# Redesigning a Nanobody against a WYL Domain-Containing Protein

The target is a WYL domain-containing protein from Clostridia, and the sequence used may be one domain of it. The binder is a nanobody, a single antibody domain that meets its target mainly through three variable loops, the CDRs. Both chains are numbered sequentially. All structures and rankings below are computed, and none has been measured in a laboratory.

Target sequence: MKRFLRYALEHDRRIRAVFMRDGKMVQKTVHVLAFDGETVTLRAGAKGAPFTLPVGDLLSCDYARGDHGED

Starting nanobody: EVQLVESGGGLVQPGGSLRLSCAASGYPFIDAIMGWYRQAPGKGREFVAAITGDGITNYADSVKGRFTISRDNSKNTVYLQMNSLRAEDTAVYYCAAIYLYLPGRQYWGQGTQVTVSS

Predicted structure:
């Protein structure tokens, strides 16, 4: 997880993720804006507000498939 | 199409225990993040618990220490062991599935009723 997030951040790779937000599971394609080893800052889409979550709330992730921002 | 079927609901006394099951089909189970939600009369659905394909769990604070989510990948089934049940746990319990690469969808079962009453 940590190496994957650092690589995605460094190479500006979008990821497909399932994460906990507001007490529920959320699935989205997101940009990784920052990663400090314990928390990750994400943004959904070009105009979404950034949000930060502990890495433990990131349940699953891999590289996004396609360049079109699929939900 | 992903299909989820819950079972194991029923009437139970306060302090009692119940185990829910949810059988999944239609997409590889190992790729699913499985969860349980519940809905009490007149309320919205609320998150109860989730488990990843590799067994990482998350729980709502209201059920921590009383409920245990588990999965058996060989049977395509997720379970919710509910202990120390209280009247406030009365709800329809829904199995949920999310797949990383099936965009825009969280899949739901039909629900199973759990009633905690003296």
């Amino acid at each position: 997880m940590k190496r994957f997030l650092r690589y995605a951040l460094e190479h500006d790779r979008r990821i497909r993720a399932v994460f906990m937000r507001d007490g529920k599971m959320v699935q989205k394609t997101v940009h990784v804006l920052a990663f400090d080893g314990e928390t990750v800052t994400l943004r959904a889409g070009a105009k979404g507000a950034p949000f930060t979550l502990p890495v433990g709330d990131l349940l699953s992730c891999d590289y996004a498939r396609g360049d079109h921002g699929e939900d | 199409e992903v299909q989820l079927v819950e079972s194991g609901g029923g009437l139970v006394q306060p302090g009692g225990s119940l185990r829910l099951s949810c059988a999944a089909s239609g997409y590889p189970f190992i790729d699913a993040i499985m969860g349980w939600y519940r809905q009490a009369p007149g309320k919205g659905r609320e998150f109860v618990a989730a488990i990843t394909g590799d067994g990482i769990t998350n729980y709502a604070d209201s059920v921590k220490g009383r409920f245990t989510i588990s999965r058996d990948n060989s049977k395509n089934t997720v379970y919710l062991q509910m202990n120390s049940l209280r009247a406030e746990d009365t709800a329809v319990y829904y199995c949920a599935a999310i797949y990383l690469y099936l965009p825009g969808r969280q899949y739901w079962g039909q629900g199973t009723q759990v009633t905690v009453s003296s």

## The site and the starting interface

The modelled site is mostly strand. One stretch runs from target Arg16 to Val18 and another from Met20 to Gln27; beside them lie Leu59 to Tyr63 and the loop residue Arg65. The surface is mixed: Val18, Met20, Met25 and Leu59 offer nonpolar patches, while Arg16, Lys24, Asp57, Asp62 and Arg65 carry charge.

In the starting pose, the binder's Ile33 (CDR1) packs against target Val18, and Thr52 (CDR2) against Leu59. The framework residues Tyr37 and Phe47 cover Lys24 and Met20. CDR3 does most of the work. Its Leu100 lies over Arg16, Ala17, Ser60, Cys61 and Asp62, and several of its residues hydrogen-bond to Gln27 through their backbone.

Each design below alters the running best, which at first is the starting nanobody.

## Leu100Phe + Tyr101Asn

Both changes fall in CDR3. Leu100 packs across target Arg16, Ala17, Ser60, Cys61 and Asp62, with a backbone hydrogen bond to Arg16. Tyr101 packs on Arg16, Asp62 and Arg65, and its side chain hydrogen-bonds to the backbone of Tyr63. The design ranks lower, and the running best stands. Neither new residue is placed with confidence. Asparagine lacks tyrosine's aromatic ring, which may cost contact, but the pair cannot be separated here.

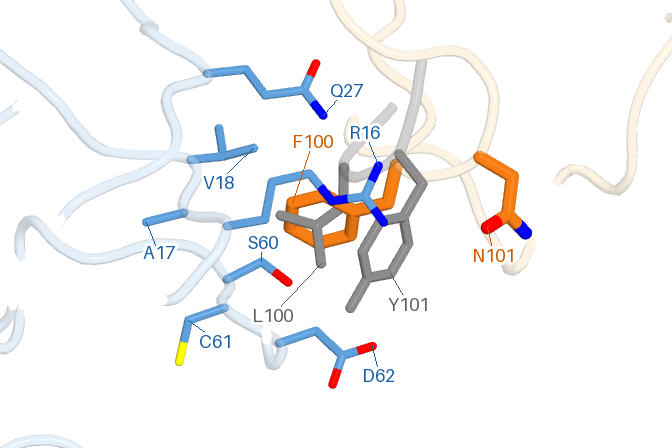
Leu100Phe and Tyr101Asn with target Arg16, Ala17, Val18, Gln27, Ser60, Cys61 and Asp62; the old side chains are gray, the new ones orange and the target's residues blue. In every panel, a dashed line is a polar contact in that particular model; only those that persist from model to model count as bonds in the text.

## Tyr99Gly + Tyr101Leu

Tyr99, also in CDR3, reaches target Gln27 through a backbone hydrogen bond. Tyr101 again gives up its packing on Arg16, Asp62 and Arg65 and its bond to Tyr63. This design ranks far lower and is dropped. The model offers no reliable position for either replacement. Leucine cannot form a side-chain hydrogen bond, a likely handicap beside charged and polar groups.

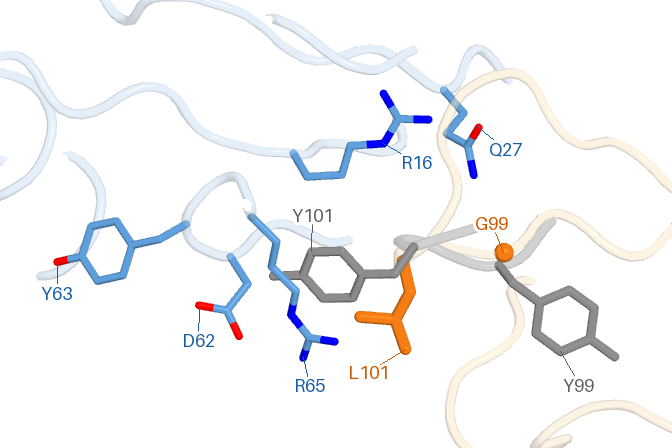
Tyr99Gly and Tyr101Leu, laid onto the earlier design's pose, near target Arg16, Gln27, Asp62, Tyr63 and Arg65.

## Tyr99Arg + Pro103Ser

Tyr99 keeps its backbone link to target Gln27 in the running best, while Pro103, further along CDR3, packs on Asp71. With both replaced, the design ranks far lower, so the starting nanobody remains the running best. The new side chains have uncertain positions. A charged, flexible arginine may suit position 99 less well than an aromatic ring, though serine's share in the result is unknown.

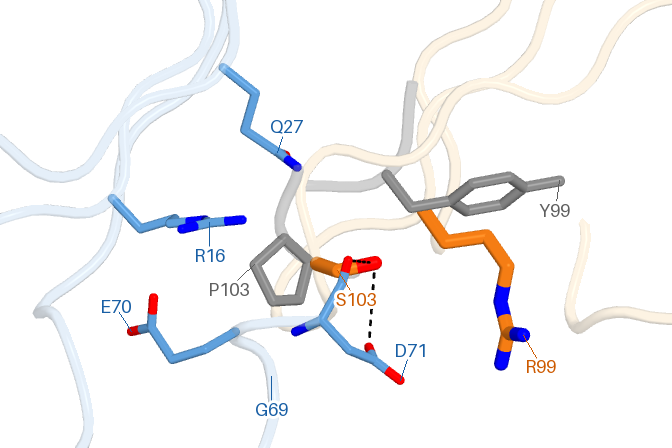
Tyr99Arg and Pro103Ser near target Arg16, Gln27, Gly69, Glu70 and Asp71.

## Thr52Val + Leu100Trp + Gln106Ala

Thr52 in CDR2 packs on target Leu59, Leu100 covers its five-residue patch, and Gln106 at the end of CDR3 makes only marginal contact with Met25. The combination ranks far lower and is not kept. None of the three new residues settles into a trustworthy pose. Tryptophan is much bulkier than leucine and may not fit where Leu100 packs, but the other two changes could also contribute.

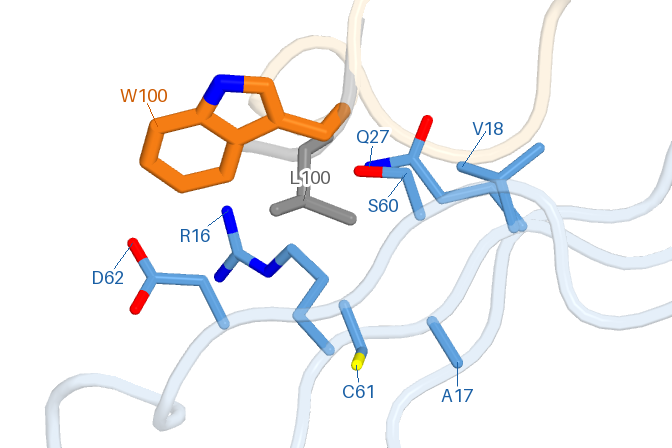
Leu100Trp with target Arg16, Ala17, Val18, Gln27, Ser60, Cys61 and Asp62.

## Asn58Lys

Asn58 sits in CDR2, close to target Met20, Gly56, Asp57 and Leu59 but with little firm contact. Replacing it with lysine makes a design that ranks higher and becomes the running best. Lys58 forms a salt bridge, a pairing of opposite charges, with Asp57; it also hydrogen-bonds to the backbone of Gly56 and packs on Leu59. The opposite charge at Asp57 is the likely reason for the gain. Elsewhere Leu100 loses its backbone bond to Arg16, and Tyr101 exchanges its bond to Tyr63 for one to Asp62.

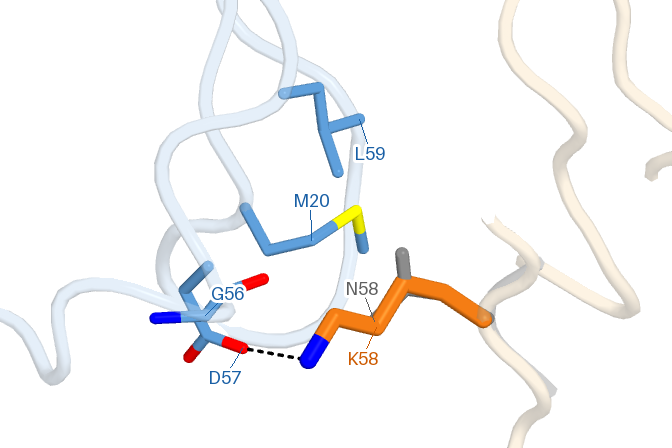
Asn58Lys with target Met20, Gly56, Asp57 and Leu59.

## Arg105Gly

Arg105 lies late in CDR3, where it only grazes target Gln27. The change to glycine ranks higher and is carried forward with Lys58. Glycine touches Gln27 no more firmly than arginine did, but the neighbours shift: Leu100 recovers its backbone bond to Arg16 and its packing on Ser60, and Tyr101 bonds again to the backbone of Tyr63. Removing a large, charged side chain that earns little contact may let the loop settle better.

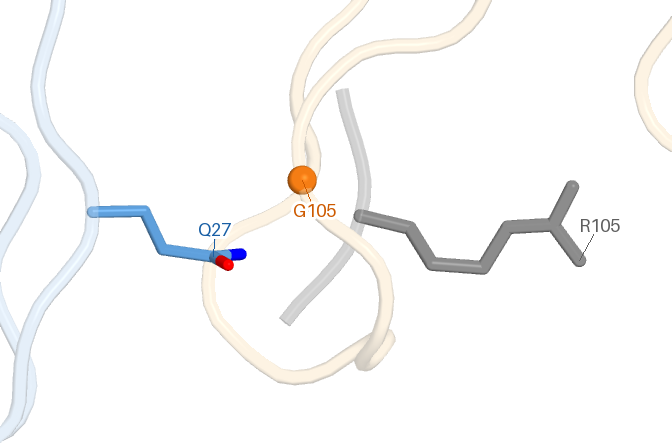
Arg105Gly near target Gln27.

## Leu100Val + Leu102Pro

Leu100 now has its full set of contacts again, and Leu102 makes a backbone hydrogen bond to target Gln27. Changing both gives a design that ranks lower, leaving the running best as it was. Val100 still packs on Arg16, Ser60 and Cys61 but gives up Ala17, Asp62 and the backbone bond. Pro102 loses the link to Gln27, as expected of a residue whose backbone has no N–H to offer. The two losses cannot be weighed separately.

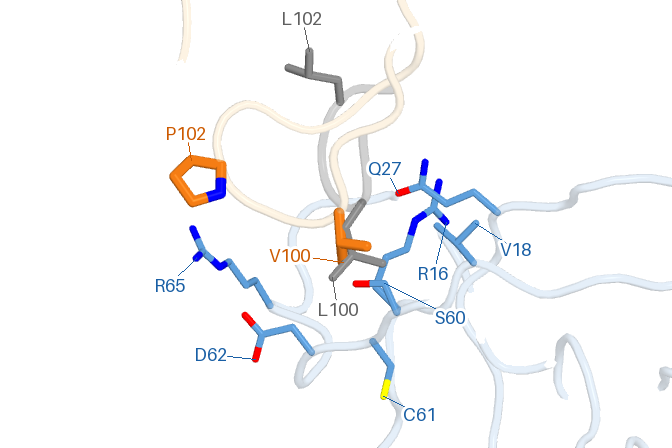
Leu100Val and Leu102Pro near target Arg16, Val18, Gln27, Ser60, Cys61, Asp62 and Arg65.

## Leu100Tyr

This single change puts a larger, aromatic and partly polar side chain where Leu100 packs on target Arg16, Ala17, Ser60, Cys61 and Asp62. It ranks far lower and is set aside. Tyr100 has no dependable pose, so its contacts cannot be read; its added size is a plausible cause.

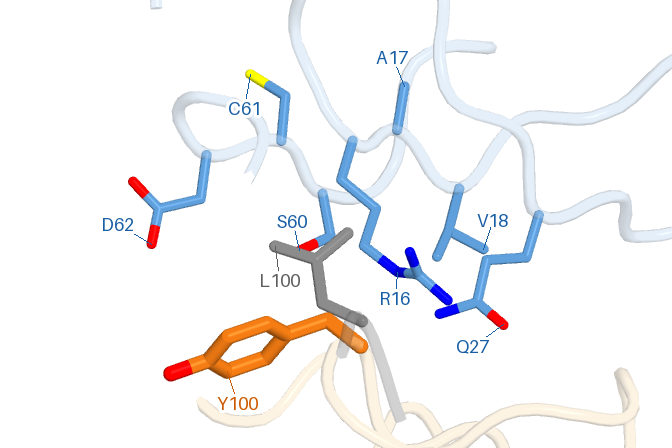
Leu100Tyr with target Arg16, Ala17, Val18, Gln27, Ser60, Cys61 and Asp62.

## Ile33Lys + Gln106Phe

Ile33 in CDR1 packs on target Val18 and Leu59, and the side chain of Gln106 now hydrogen-bonds to the backbone of Met25. The double change ranks far lower, and the running best is unchanged. Both new side chains are poorly resolved in the model. Lysine probably brings an unwelcome charge to a nonpolar patch, while phenylalanine cannot replace glutamine's hydrogen bond.

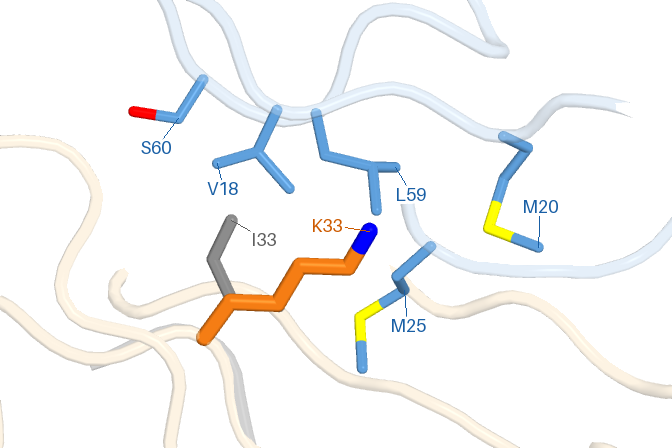
Ile33Lys, laid onto the earlier design's pose, near target Val18, Met20, Met25, Leu59 and Ser60.

## Leu100Phe

Phenylalanine returns at position 100, this time alone, in place of the leucine that packs on target Arg16 through Cys61 and Asp62. The design ranks far lower and is rejected. Here Phe100 is placed clearly: it keeps all the old packing, adds Val18, and moves its backbone bond from Arg16 to Gln27. Meanwhile Tyr99 loses its own bond to Gln27, and Tyr101 its packing on Arg16. Broad packing is evidently not enough; the larger ring may disturb its neighbours.

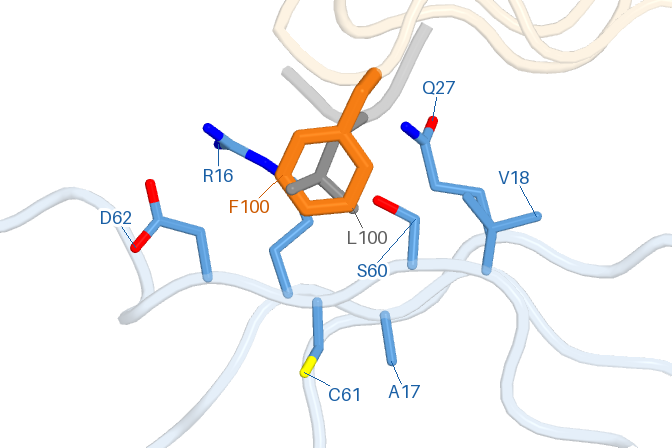
Leu100Phe with target Arg16, Ala17, Val18, Gln27, Ser60, Cys61 and Asp62.

## Tyr99Asp

Tyr99 still contributes its backbone bond to target Gln27. With aspartate there instead, the design ranks lower and is not adopted. The backbone bond survives, so its loss cannot be the explanation. Tyr101 drops its packing on Arg65 and trades Tyr63 for Asp62. A negative charge may simply suit position 99 less than an aromatic side chain.

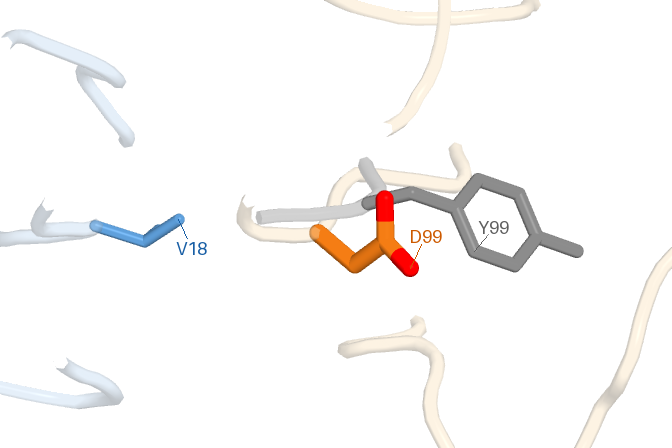
Tyr99Asp near target Val18.

## Ile56Arg + Tyr101His

Ile56 in CDR2 has no steady contact with the target, whereas Tyr101 packs on Arg16, Asp62 and Arg65 and bonds to the backbone of Tyr63. Together the changes rank higher, and both join the running best. Arg56 hydrogen-bonds to the backbone of Leu58 and Leu59. His101 gives up Arg16 and Tyr63 but hydrogen-bonds to Asp62 and Arg65 while packing on both. Added polar contact is a reasonable explanation, though the share of each change is unknown.

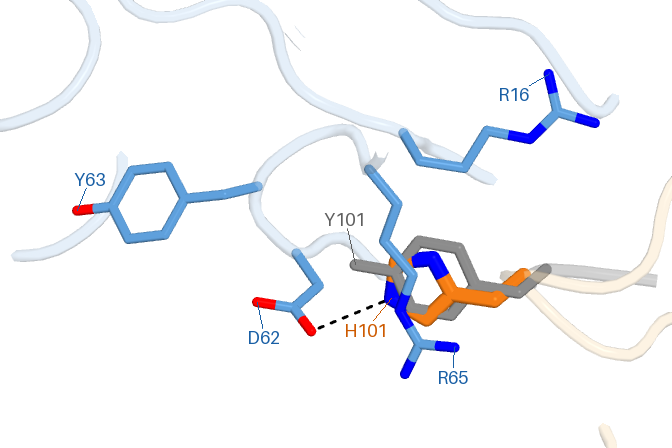
Tyr101His with target Arg16, Asp62, Tyr63 and Arg65.

## Thr52Phe + Lys58Tyr + Gln106Met

Thr52 packs on target Leu59, Lys58 holds its salt bridge with Asp57 and its bond to the backbone of Gly56, and Gln106 bonds to the backbone of Met25. Replacing all three ranks far lower, so none is retained. The new residues are not confidently positioned. Tyrosine has no positive charge to pair with Asp57, and methionine cannot stand in for glutamine's hydrogen bond; either loss may matter.

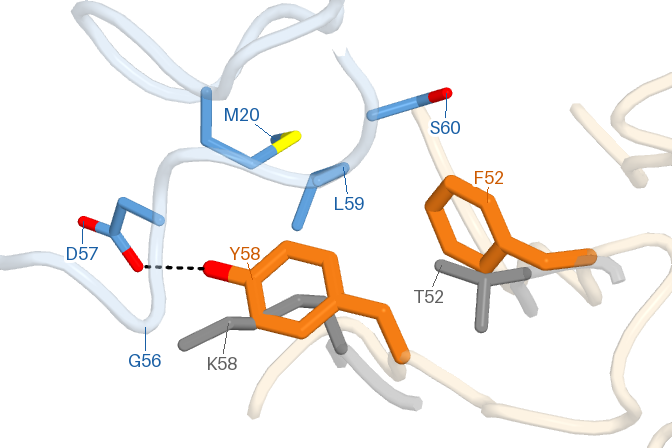
Thr52Phe and Lys58Tyr near target Met20, Gly56, Asp57, Leu59 and Ser60.

## Tyr99Trp + Leu102Ile + Gln106Asn

All three changes lie in CDR3. Tyr99 and Leu102 each give target Gln27 a backbone hydrogen bond, and the side chain of Gln106 bonds to the backbone of Met25. The design ranks higher and becomes the running best. Trp99, Ile102 and Asn106 keep exactly those bonds, and Arg56 even loses its bond to Leu58. The contacts therefore do not explain the gain; what can be said is that each replacement resembles the residue it follows.

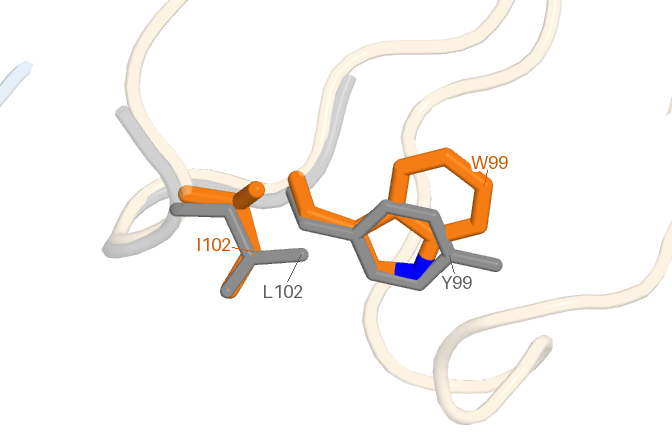
Tyr99Trp and Leu102Ile, with no target residue close enough to be drawn.

## Lys58Tyr + Leu100Val + Gly105Asp

Lys58 holds target Asp57 and Gly56; Leu100 now makes backbone bonds to both Arg16 and Gln27 beneath its usual packing; Gly105 adds another backbone bond to Gln27. This triple change ranks far lower and is discarded. Tyr58 keeps the Gly56 bond and packs on Met20 and Leu59 but forfeits the salt bridge. Val100 loses Ala17 and its bond to Gln27, and Asp105 makes no lasting contact. Losing the charge pair with Asp57 probably hurts, among several other losses.

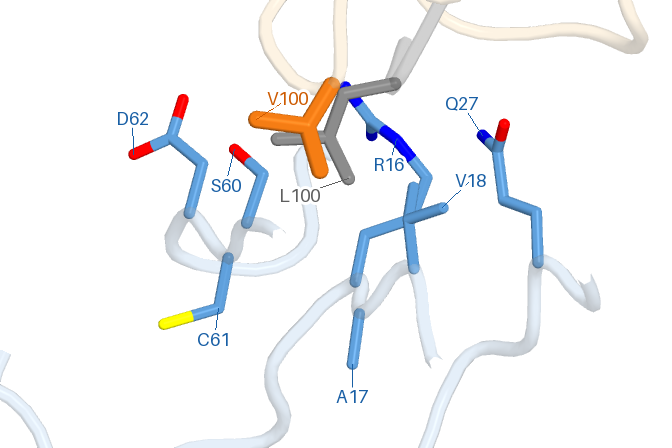
Leu100Val with target Arg16, Ala17, Val18, Gln27, Ser60, Cys61 and Asp62.

## Leu100Pro

Proline alone replaces Leu100, with its backbone bonds to target Arg16 and Gln27 and its packing on five residues. The design ranks lower, and the running best stays in place. Both backbone bonds persist, yet the side chain now packs only on Val18. The lost nonpolar coverage is the likely cost.

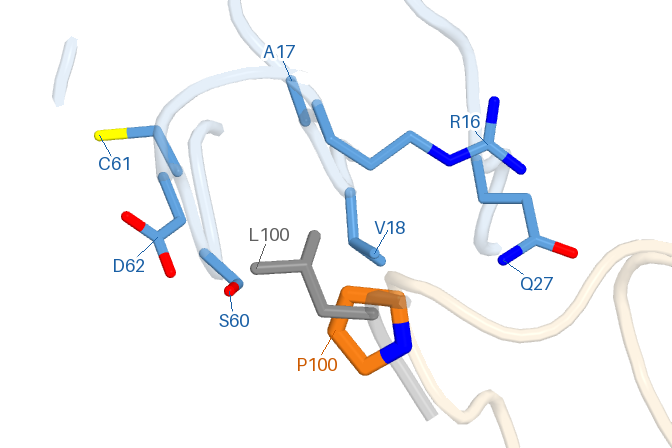
Leu100Pro with target Arg16, Ala17, Val18, Gln27, Ser60, Cys61 and Asp62.

## Arg56Met + Leu100His + His101Glu

Arg56 bonds to the backbone of target Leu59, Leu100 packs on its patch, and His101 engages Arg16, Asp62 and Arg65. With all three altered, the design ranks far lower and is not carried forward. Met56 packs on Leu59, and His100 keeps both backbone bonds and gains one to Ser60, but its broad packing is gone. Glu101 has only fleeting contact with Arg16 and Gln27. Its negative charge may be poorly suited to a place beside Asp62.

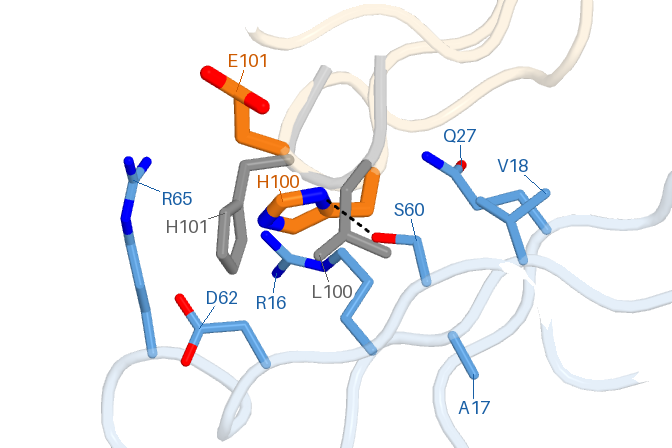
Leu100His and His101Glu near target Arg16, Ala17, Val18, Gln27, Ser60, Asp62 and Arg65.

## Thr52Val + His101Val

Thr52 packs on target Leu59, and His101 packs on and hydrogen-bonds to Asp62 and Arg65. Changing both to valine ranks far lower, and the running best is kept. Val52 still packs on Leu59, whereas Val101 merely skims Arg16. Valine's nonpolar side chain cannot replace histidine's hydrogen bonds, a likely part of the loss. Asn106 also loses its bond to the backbone of Met25.

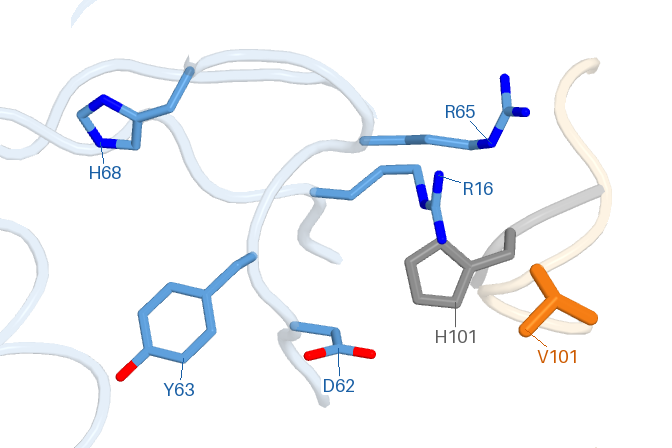
His101Val near target Arg16, Asp62, Tyr63, Arg65 and His68.

## The best design

The best design overall is the one that gained Tyr99Trp, Leu102Ile and Gln106Asn, on top of Asn58Lys, Arg105Gly, Ile56Arg and Tyr101His. It ranks far higher than the starting nanobody, although its predicted interface is only moderately confident.

Best nanobody: EVQLVESGGGLVQPGGSLRLSCAASGYPFIDAIMGWYRQAPGKGREFVAAITGDGRTKYADSVKGRFTISRDNSKNTVYLQMNSLRAEDTAVYYCAAIWLHIPGGNYWGQGTQVTVSS

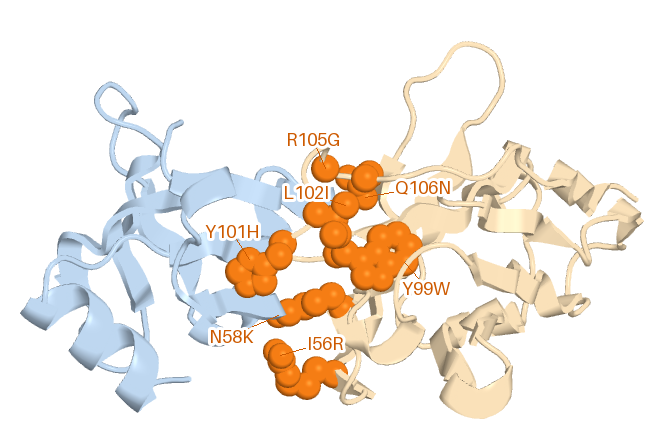
The whole complex, with the target pale blue, the binder pale orange and the side chains that differ from the start shown as orange spheres.

## What this target wants from a binder

The predictions favor a leucine at binder position 100, packed over target Arg16, Ala17, Ser60, Cys61 and Asp62. Phenylalanine, tyrosine and proline each rank lower there on their own, and valine, tryptophan and histidine do so in combinations. Neither wide packing nor intact backbone bonds rescue a poor side chain at this position.

At position 58 they favor a positive charge facing Asp57: lysine gains alone, and both designs that replace it with tyrosine rank far lower, though alongside other changes. Position 101 seems to want an aromatic side chain that can hydrogen-bond near Asp62 and Arg65. Histidine arrives in a gain shared with Arg56, while asparagine, leucine, glutamate and valine appear only in designs that rank lower.

Position 99 appears to prefer a large aromatic residue. Aspartate ranks lower alone, and glycine and arginine do so in company. At 105, small and uncharged glycine is better than arginine. At 106, a side chain able to bond to the backbone of Met25 looks useful, and at 33 a nonpolar one facing Val18 and Leu59, but both lessons rest on combined changes. The main things to avoid are bulk at 100, charge at 99 and the loss of lysine at 58.